Designing an antibody against a MazG-like domain

The target is an NTP pyrophosphohydrolase MazG-like domain-containing protein from the Asgard group, and the sequence used here may be just one domain of it. The site is mostly helical, with a patch of leucines and aromatic residues beside a cluster of acidic ones.

Target sequence: MTDLETICQQIDGLIASLGGYWSKEWLIYPVMEELGEFSKELQIAEGLHPEKTTSKEKMEEEFGDLLFAVLALGRGLNVDIEQAIIKSIKKFQTRDIK

Starting antibody Fv: VH: QVQLQESGPGLVKPSETLSLTCTVSGFSVSISLWHWVRQAPGKGLEWLGVINSKARAKYNTPFTSRLTISVDTSKNQFSLKLSSVTAADTAVYYCARIRHYKFAHWGQGTLVTVSS VL: EIVLTQSPDFQSVTPKEKVTITCRASQSTNKAVHWYQQKPDQSPKLLIKHTSTLESGIPSRFSGSGSGTDFTLTINSLEAEDAATYYCQQFNGPSVTFGQGTKLEIK

Predicted complex (target, then binder):
Amino acid sequence: MTDLETICQQIDGLIASLGGYWSKEWLIYPVMEELGEFSKELQIAEGLHPEKTTSKEKMEEEFGDLLFAVLALGRGLNVDIEQAIIKSIKKFQTRDIK
Amino acid sequence: QVQLQESGPGLVKPSETLSLTCTVSGFSVSISLWHWVRQAPGKGLEWLGVINSKARAKYNTPFTSRLTISVDTSKNQFSLKLSSVTAADTAVYYCARIRHYKFAHWGQGTLVTVSS
Amino acid sequence: EIVLTQSPDFQSVTPKEKVTITCRASQSTNKAVHWYQQKPDQSPKLLIKHTSTLESGIPSRFSGSGSGTDFTLTINSLEAEDAATYYCQQFNGPSVTFGQGTKLEIK
């Protein structure tokens, strides 16, 4: 099992081969794009585009692309990703579920 | 499917402004980056610039004084204006969506001729 | 500013030959190179991304390799339909740089 920091280091390596992390004003756009792509796969799975099909494998691929983009954003902004998500989990454990 | 279609005048007089629009379908212009690339007859691809949905752009260095790229989210379009054109600006102009990790989508291209 | 220089500019080729096209970056950037194919009167088509990864639907006769400043596109058994102009490309942030192109024609 690969831990989160190892995965993030692999992301850093790939981003370096693409020219490095973008400046802060540009970093959000890959996330927005991948979210849009994933949203389209969900619509296909719900039958909103009846001429198209999807699969579990395609859904997982698009989700992986989205997750990659989010982790890359966090790395480019120097976020401590593991601590950030632990903190959010703890926060949600003390709230009513809506 | 994402589709990009260039439109605009095919003939522009020297010293005037070349103006093109790219209409995007199948995807929102607000959630990606959009590029202009040109190709003079018999020559290679020349990247012109890129824009995001907040109208922040980066331009290829030779064009920074003459080139403006803009976006119109209400029409799902982005546009190019190149001022003070000469015969050297005669080219096929492509709009494109170029993704770092995945793929590229290109318009079909439109020839713009700069002539008297 | 990074300049990508391709070699050769032009090559006349025979079907079934192995063809090699090179792309040299003016500076080592540890960046990948991407390869495009453009046939006459057509838009460019992505062939290879991240130096060596074939785009979906691209025949396995195409391959890419390289690192640092030197990158190569190889066509292991040329088909007549491979007559086209080939471009290497790198990113710099959201910005793009293309090589000048290599034209392959059939003898």
């Amino acid at each position: 099992m690969t831990d989160l920091e190892t995965i993030c280091q692999q992301i850093d390596g790939l981003i370096a081969s693409l020219g490095g992390y973008w400046s802060k004003e540009w970093l959000i756009y890959p996330v927005m794009e991948e979210l849009g792509e994933f949203s389209k796969e969900l619509q296909i799975a719900e039958g909103l585009h009846p001429e198209k099909t999807t699969s579990k494998e395609k859904m997982e691929e698009e989700f992986g692309d989205l997750l990659f983009a989010v982790l890359a954003l966090g790395r480019g902004l120097n976020v401590d990703i593991e601590q950030a998500i632990i903190k959010s989990i703890k926060k949600f454990q003390t709230r009513d579920i809506k | 499917q994402v589709q990009l279609q260039e439109s605009g005048p095919g003939l522009v007089k020297p010293s005037e402004t070349l103006s093109l629009t790219c209409t995007v379908s199948g995807f929102s212009v607000s959630i990606s980056l959009w590029h202009w690339v040109r190709q003079a007859p018999g020559k290679g691809l020349e990247w012109l610039g890129v824009i995001n949905s907040k109208a922040r752009a980066k331009y290829n260095t030779p064009f920074t004084s003459r080139l403006t790229i803009s976006v119109d989210t209400s029409k799902n379009q982005f546009s190019l204006k190149l001022s003070s054109v000469t015969a050297a600006d005669t080219a096929v102009y492509y709009c494109a969506r170029i993704r770092h990790y995945k793929f590229a989508h290109w318009g079909q291209g439109t020839l713009v001729t700069v002539s008297s | 500013e990074i300049v990508l220089t391709q070699s050769p500019d032009f090559q006349s080729v025979t079907p079934k030959e192995k063809v090699t096209i090179t792309c040299r970056a003016s500076q080592s950037t540890n960046k990948a190179v991407h390869w495009y194919q453009q046939k006459p009167d057509q838009s460019p088509k992505l062939l290879i991304k991240h130096t060596s990864t074939l785009e979906s639907g691209i025949p396995s006769r195409f391959s890419g390799s390289g690192s640092g400043t030197d990158f190569t596109l190889t066509i292991n058994s040329l088909e007549a339909e491979d007559a086209a102009t080939y471009y290497c490309q790198q990113f710099n942030g959201p910005s793009v740089t293309f090589g000048q192109g290599t034209k392959l024609e059939i003898k």

All structures and binding effects here come from computation, and none is measured. Numbering runs sequentially along each chain. Antibody residues are marked heavy or light, and all others belong to the target. Each variant is made from, and compared with, the best design so far, called the template.

Is predicted binding worse or better with heavy F103L? Better, so this becomes the template. In CDR-H3, heavy Phe103 only grazes target Glu37, and the leucine makes no lasting contact. Heavy Arg99 also loses its salt bridge to Glu34, so the contacts do not explain the gain.

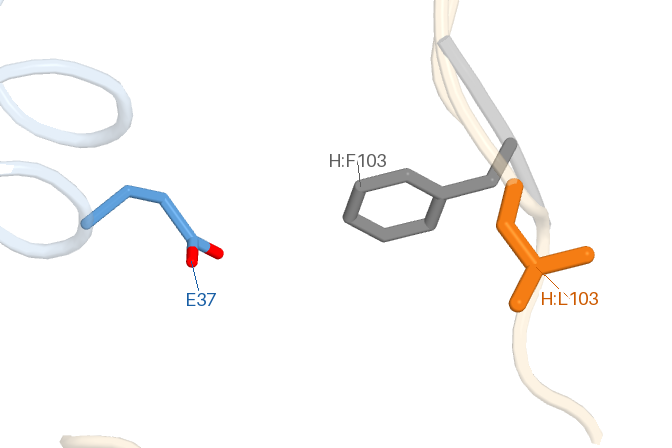
Heavy F103L beside target Glu37, with the old side chain in gray, the new one in orange and the target in blue. Dashes in these pictures mark polar contacts in a single prediction; the discussion ignores those that don't recur across predictions.

What are heavy S30D and light G93N likely to do to binding? Likely diminish it, and both are dropped. Heavy position 30, in CDR-H1, brushes target Met32 either way. In CDR-L3, light Gly93 hydrogen-bonds to Trp22 through its backbone. The asparagine bonds to Trp22 and the Gly20 backbone and rests against Trp22, but light Pro94 loses its hold on that ring. The larger residue may displace its neighbor, though either mutation could be responsible.

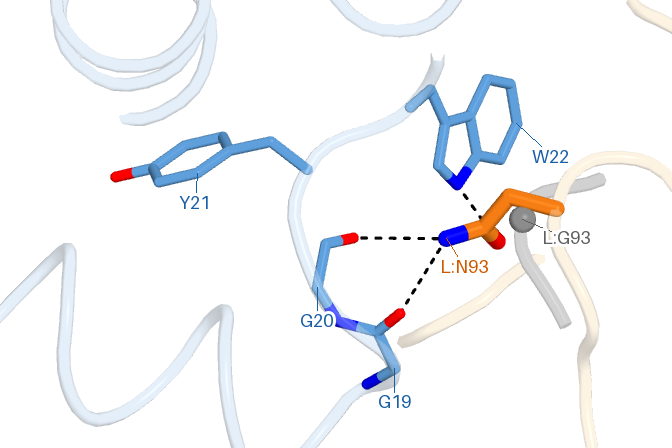
Light G93N with target Gly19, Gly20, Tyr21 and Trp22.

Do heavy H100N and heavy K102A leave the antibody binding better or worse than the template? Worse, by prediction, so neither is kept. In CDR-H3, heavy position 100 trades packing against target Leu18 and Trp22 for hydrogen bonds to Glu33, Glu34 and Asp65. Heavy Lys102 forms salt bridges with Glu34, Glu62 and Asp65, whereas alanine has no stable partner. Removing a positive charge beside these acids is a plausible cost, but the two mutations are not tested apart.

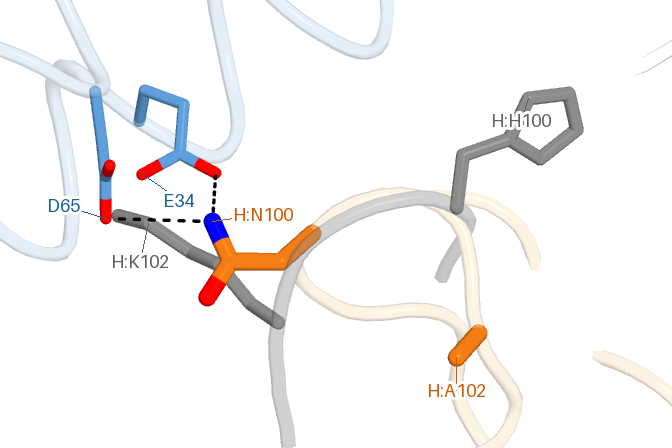
Heavy H100N and K102A near target Glu34 and Asp65, with the old binder overlaid on the new pose.

True or false: with light K31E, the antibody is predicted to bind at least as well as the template? False; it is expected to bind less well, and lysine stays. Light Lys31, in CDR-L1, lies against target Gly19, while the glutamate sits against Ser17 and makes a backbone hydrogen bond there. A negative charge may be unwelcome on approach to such an acidic site.

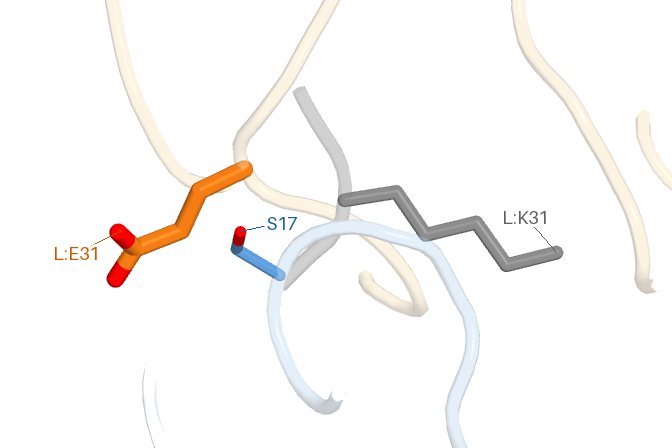
Light K31E near target Ser17, with the old binder overlaid on the new pose.

Is modelled binding worse or better with heavy S53G and light F91L? Better, and both enter the template. In CDR-H2, heavy Ser53 hardly reaches target Tyr29 and Met32. With glycine there, the backbones of both heavy Gly53 and heavy Lys54 hydrogen-bond to Tyr29, perhaps because glycine lets the loop turn in a way serine resists. In CDR-L3, light Phe91 skims Leu18, and the leucine skims Leu18 and Trp22.

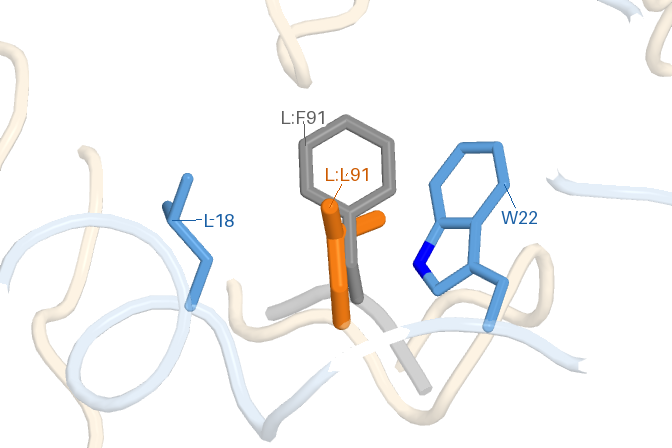
Light F91L with target Leu18 and Trp22.

What is heavy G53S likely to do to binding? Likely diminish it greatly, so glycine stays. Restoring serine removes the hydrogen bonds from heavy positions 53 and 54 to target Tyr29. Because light Leu91 is still present, this reversal isolates the glycine and shows how much the prediction depends on it.

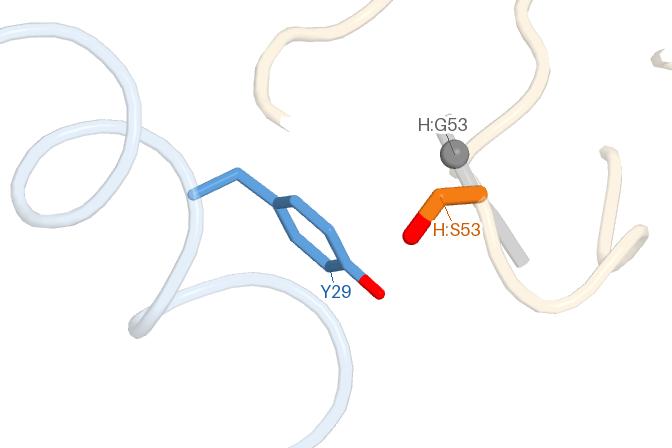
Heavy G53S beside target Tyr29.

Do heavy A57W and light A32W leave predicted binding better or worse than the template's? Worse, and both are set aside. Heavy position 57, in CDR-H2, remains at the fringe of target Trp26. In CDR-L1, light Trp32 keeps the alanine's backbone hydrogen bond to Ser17 and adds packing against Leu14, Ser17 and Leu18, while light His50 loses Leu14. Either tryptophan may be too bulky, and added contact evidently does not guarantee a gain.

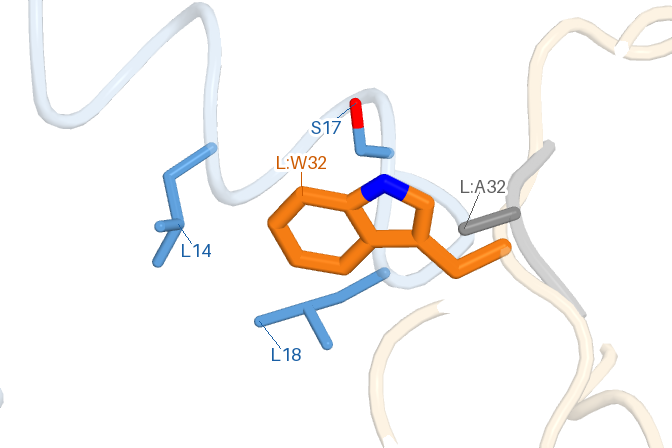
Light A32W with target Leu14, Ser17 and Leu18.

True or false: with heavy N52A, the antibody no longer binds as well as the template? True, as computed, so asparagine stays. Both side chains rest against target Trp26 and Tyr29, but with alanine the nearby heavy Lys54 loses its backbone bond to Tyr29. The asparagine may help hold CDR-H2 in shape.

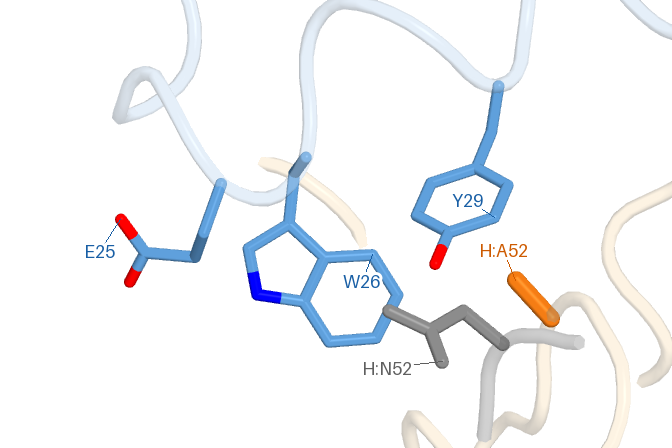
Heavy N52A with target Glu25, Trp26 and Tyr29.

Is predicted binding worse or better with heavy R56K? Neither; it is about unchanged, and the template stands. Lysine preserves the arginine's salt bridge from CDR-H2 to target Glu25 and also leans on Glu25 and Trp26. Either positive side chain seems to serve.

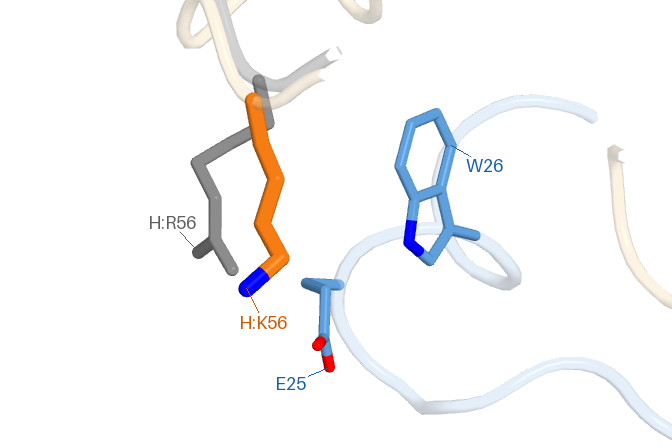
Heavy R56K with target Glu25 and Trp26.

What are heavy N52A and heavy I98L together likely to do to binding? Likely very little, and neither is adopted. Heavy Ala52 again keeps the packing against target Trp26 and Tyr29, while the bond from heavy Lys54 to Tyr29 disappears. In CDR-H3, heavy Ile98 only brushes Trp22 and Glu33, whereas leucine settles against Trp22. Since the alanine alone is unfavorable, the leucine may be offsetting its cost.

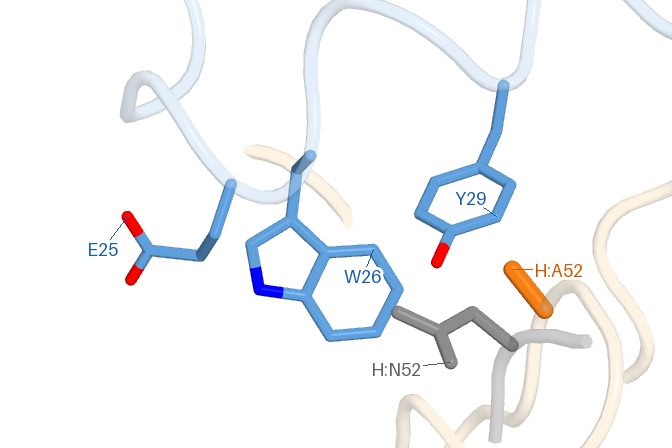
Heavy N52A beside target Glu25, Trp26 and Tyr29.

Do heavy R99F and light P94N leave the antibody binding better or worse than the template? Worse, in the prediction, so both are dropped. Heavy Arg99, in CDR-H3, forms salt bridges with target Glu34, Glu37, Glu62 and Asp65. Phenylalanine retains the packing against Glu33 and Glu37 but has no charge to offer. Light position 94 contacts Trp22 and Trp26 as either residue. The lost charge is the likelier cause, though this pair cannot establish it.

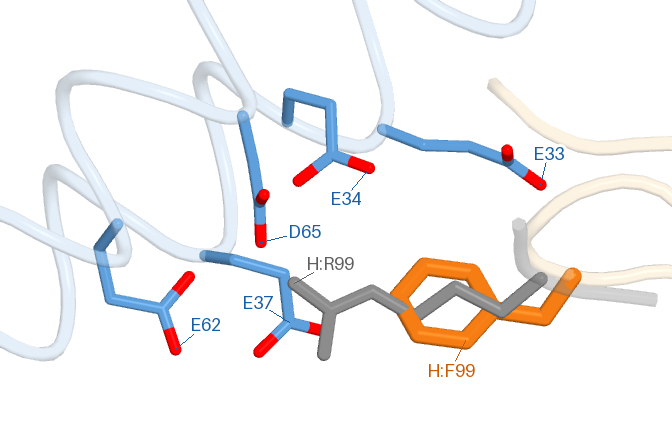
Heavy R99F among target Glu33, Glu34, Glu37, Glu62 and Asp65.

True or false: with heavy L33F, predicted binding differs from the template's? True; it is far weaker, and leucine stays. Heavy Leu33, in CDR-H1, nestles among target Trp22, Trp26 and Tyr29. Phenylalanine touches these and Pro30 too, but heavy Ile31 loses its backbone bond to Glu33, and heavy Phe27 loses its packing against Glu33 and Lys40. The larger ring probably pushes the rest of the loop out of place.

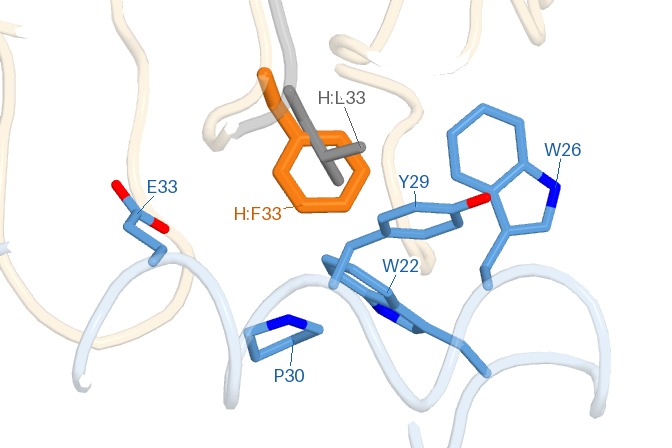
Heavy L33F with target Trp22, Trp26, Tyr29, Pro30 and Glu33.

Is computed binding worse or better with heavy R99S? Worse, so arginine is retained. Serine offers a hydrogen bond to target Glu33 in place of the salt bridges across the acidic cluster, and heavy His100 shifts from Glu34 and Asp65 to Leu18 and Trp22. This single mutation supports the inference that the position needs a long, positive side chain.

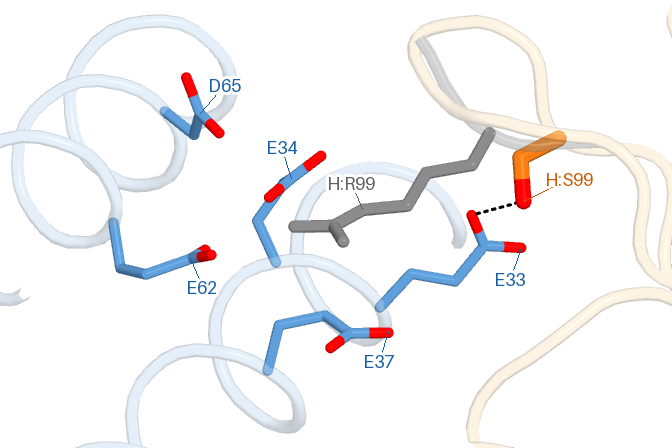
Heavy R99S among target Glu33, Glu34, Glu37, Glu62 and Asp65.

What is light A32V likely to do to binding? Likely enhance it, and valine joins the template. It keeps the backbone hydrogen bond to target Ser17 and adds packing against that residue, which the template's alanine lacks. A modest increase in size seems to suit this spot. Tryptophan may overshoot, although it is tried only alongside another mutation.

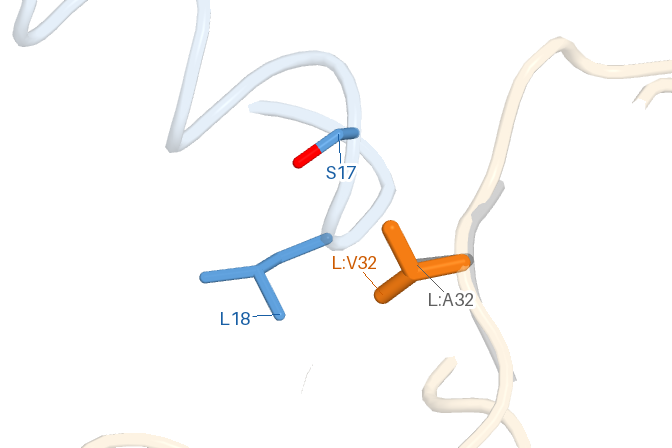
Light A32V with target Ser17 and Leu18.

Does heavy R56K leave the antibody binding better or worse than this new template? Neither; predicted binding looks about equal, and arginine stays. Both residues form the salt bridge to target Glu25 and lie against Trp26, which again suggests that they are interchangeable here.

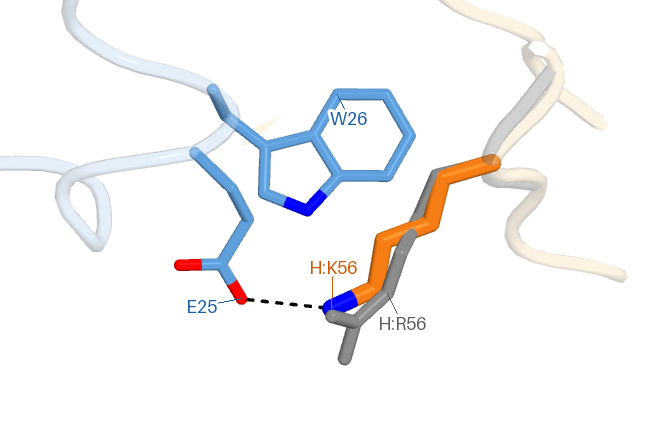
Heavy R56K beside target Glu25 and Trp26.

The best design carries heavy S53G and F103L with light A32V and F91L. It is predicted to bind far better than the starting antibody, and its interface is modelled with confidence.

Final sequence: VH: QVQLQESGPGLVKPSETLSLTCTVSGFSVSISLWHWVRQAPGKGLEWLGVINGKARAKYNTPFTSRLTISVDTSKNQFSLKLSSVTAADTAVYYCARIRHYKLAHWGQGTLVTVSS VL: EIVLTQSPDFQSVTPKEKVTITCRASQSTNKVVHWYQQKPDQSPKLLIKHTSTLESGIPSRFSGSGSGTDFTLTINSLEAEDAATYYCQQLNGPSVTFGQGTKLEIK

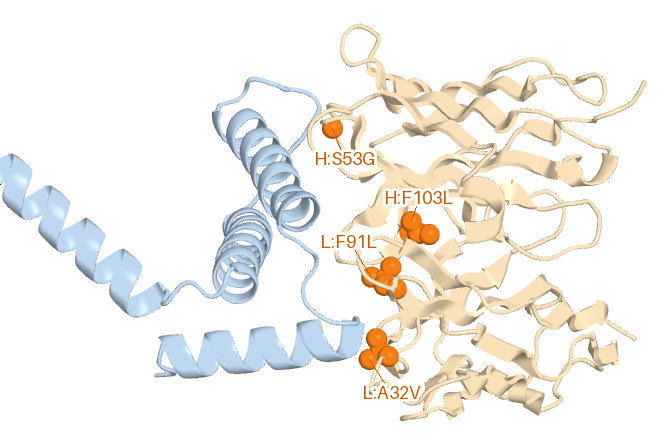
The whole final complex, with the target in pale blue, the antibody in pale orange and the side chains that differ from the start as orange spheres.

What, then, does this target want from a binder? At its acidic cluster, the predictions favor positive charge. Heavy Arg99 reaches Glu34, Glu37, Glu62 and Asp65, accompanied by heavy Arg97 at Glu33 and Glu37 and by hydrogen bonds from heavy His100. At target Glu25, either arginine or lysine serves in heavy position 56.

Around target Trp22, Trp26 and Tyr29, the predictions favor a close fit: leucine at heavy 33, asparagine at heavy 52 and especially glycine at heavy 53, whose backbone meets Tyr29. Beside target Ser17, they favor a small hydrophobic residue, valine, at light 32.

They weigh most strongly against phenylalanine at heavy 33 and serine at heavy 53, and also against an uncharged residue at heavy 99 or glutamate at light 31. Adding tryptophans or replacing light Gly93 and light Pro94 looks unpromising too, though that evidence comes only from paired mutations.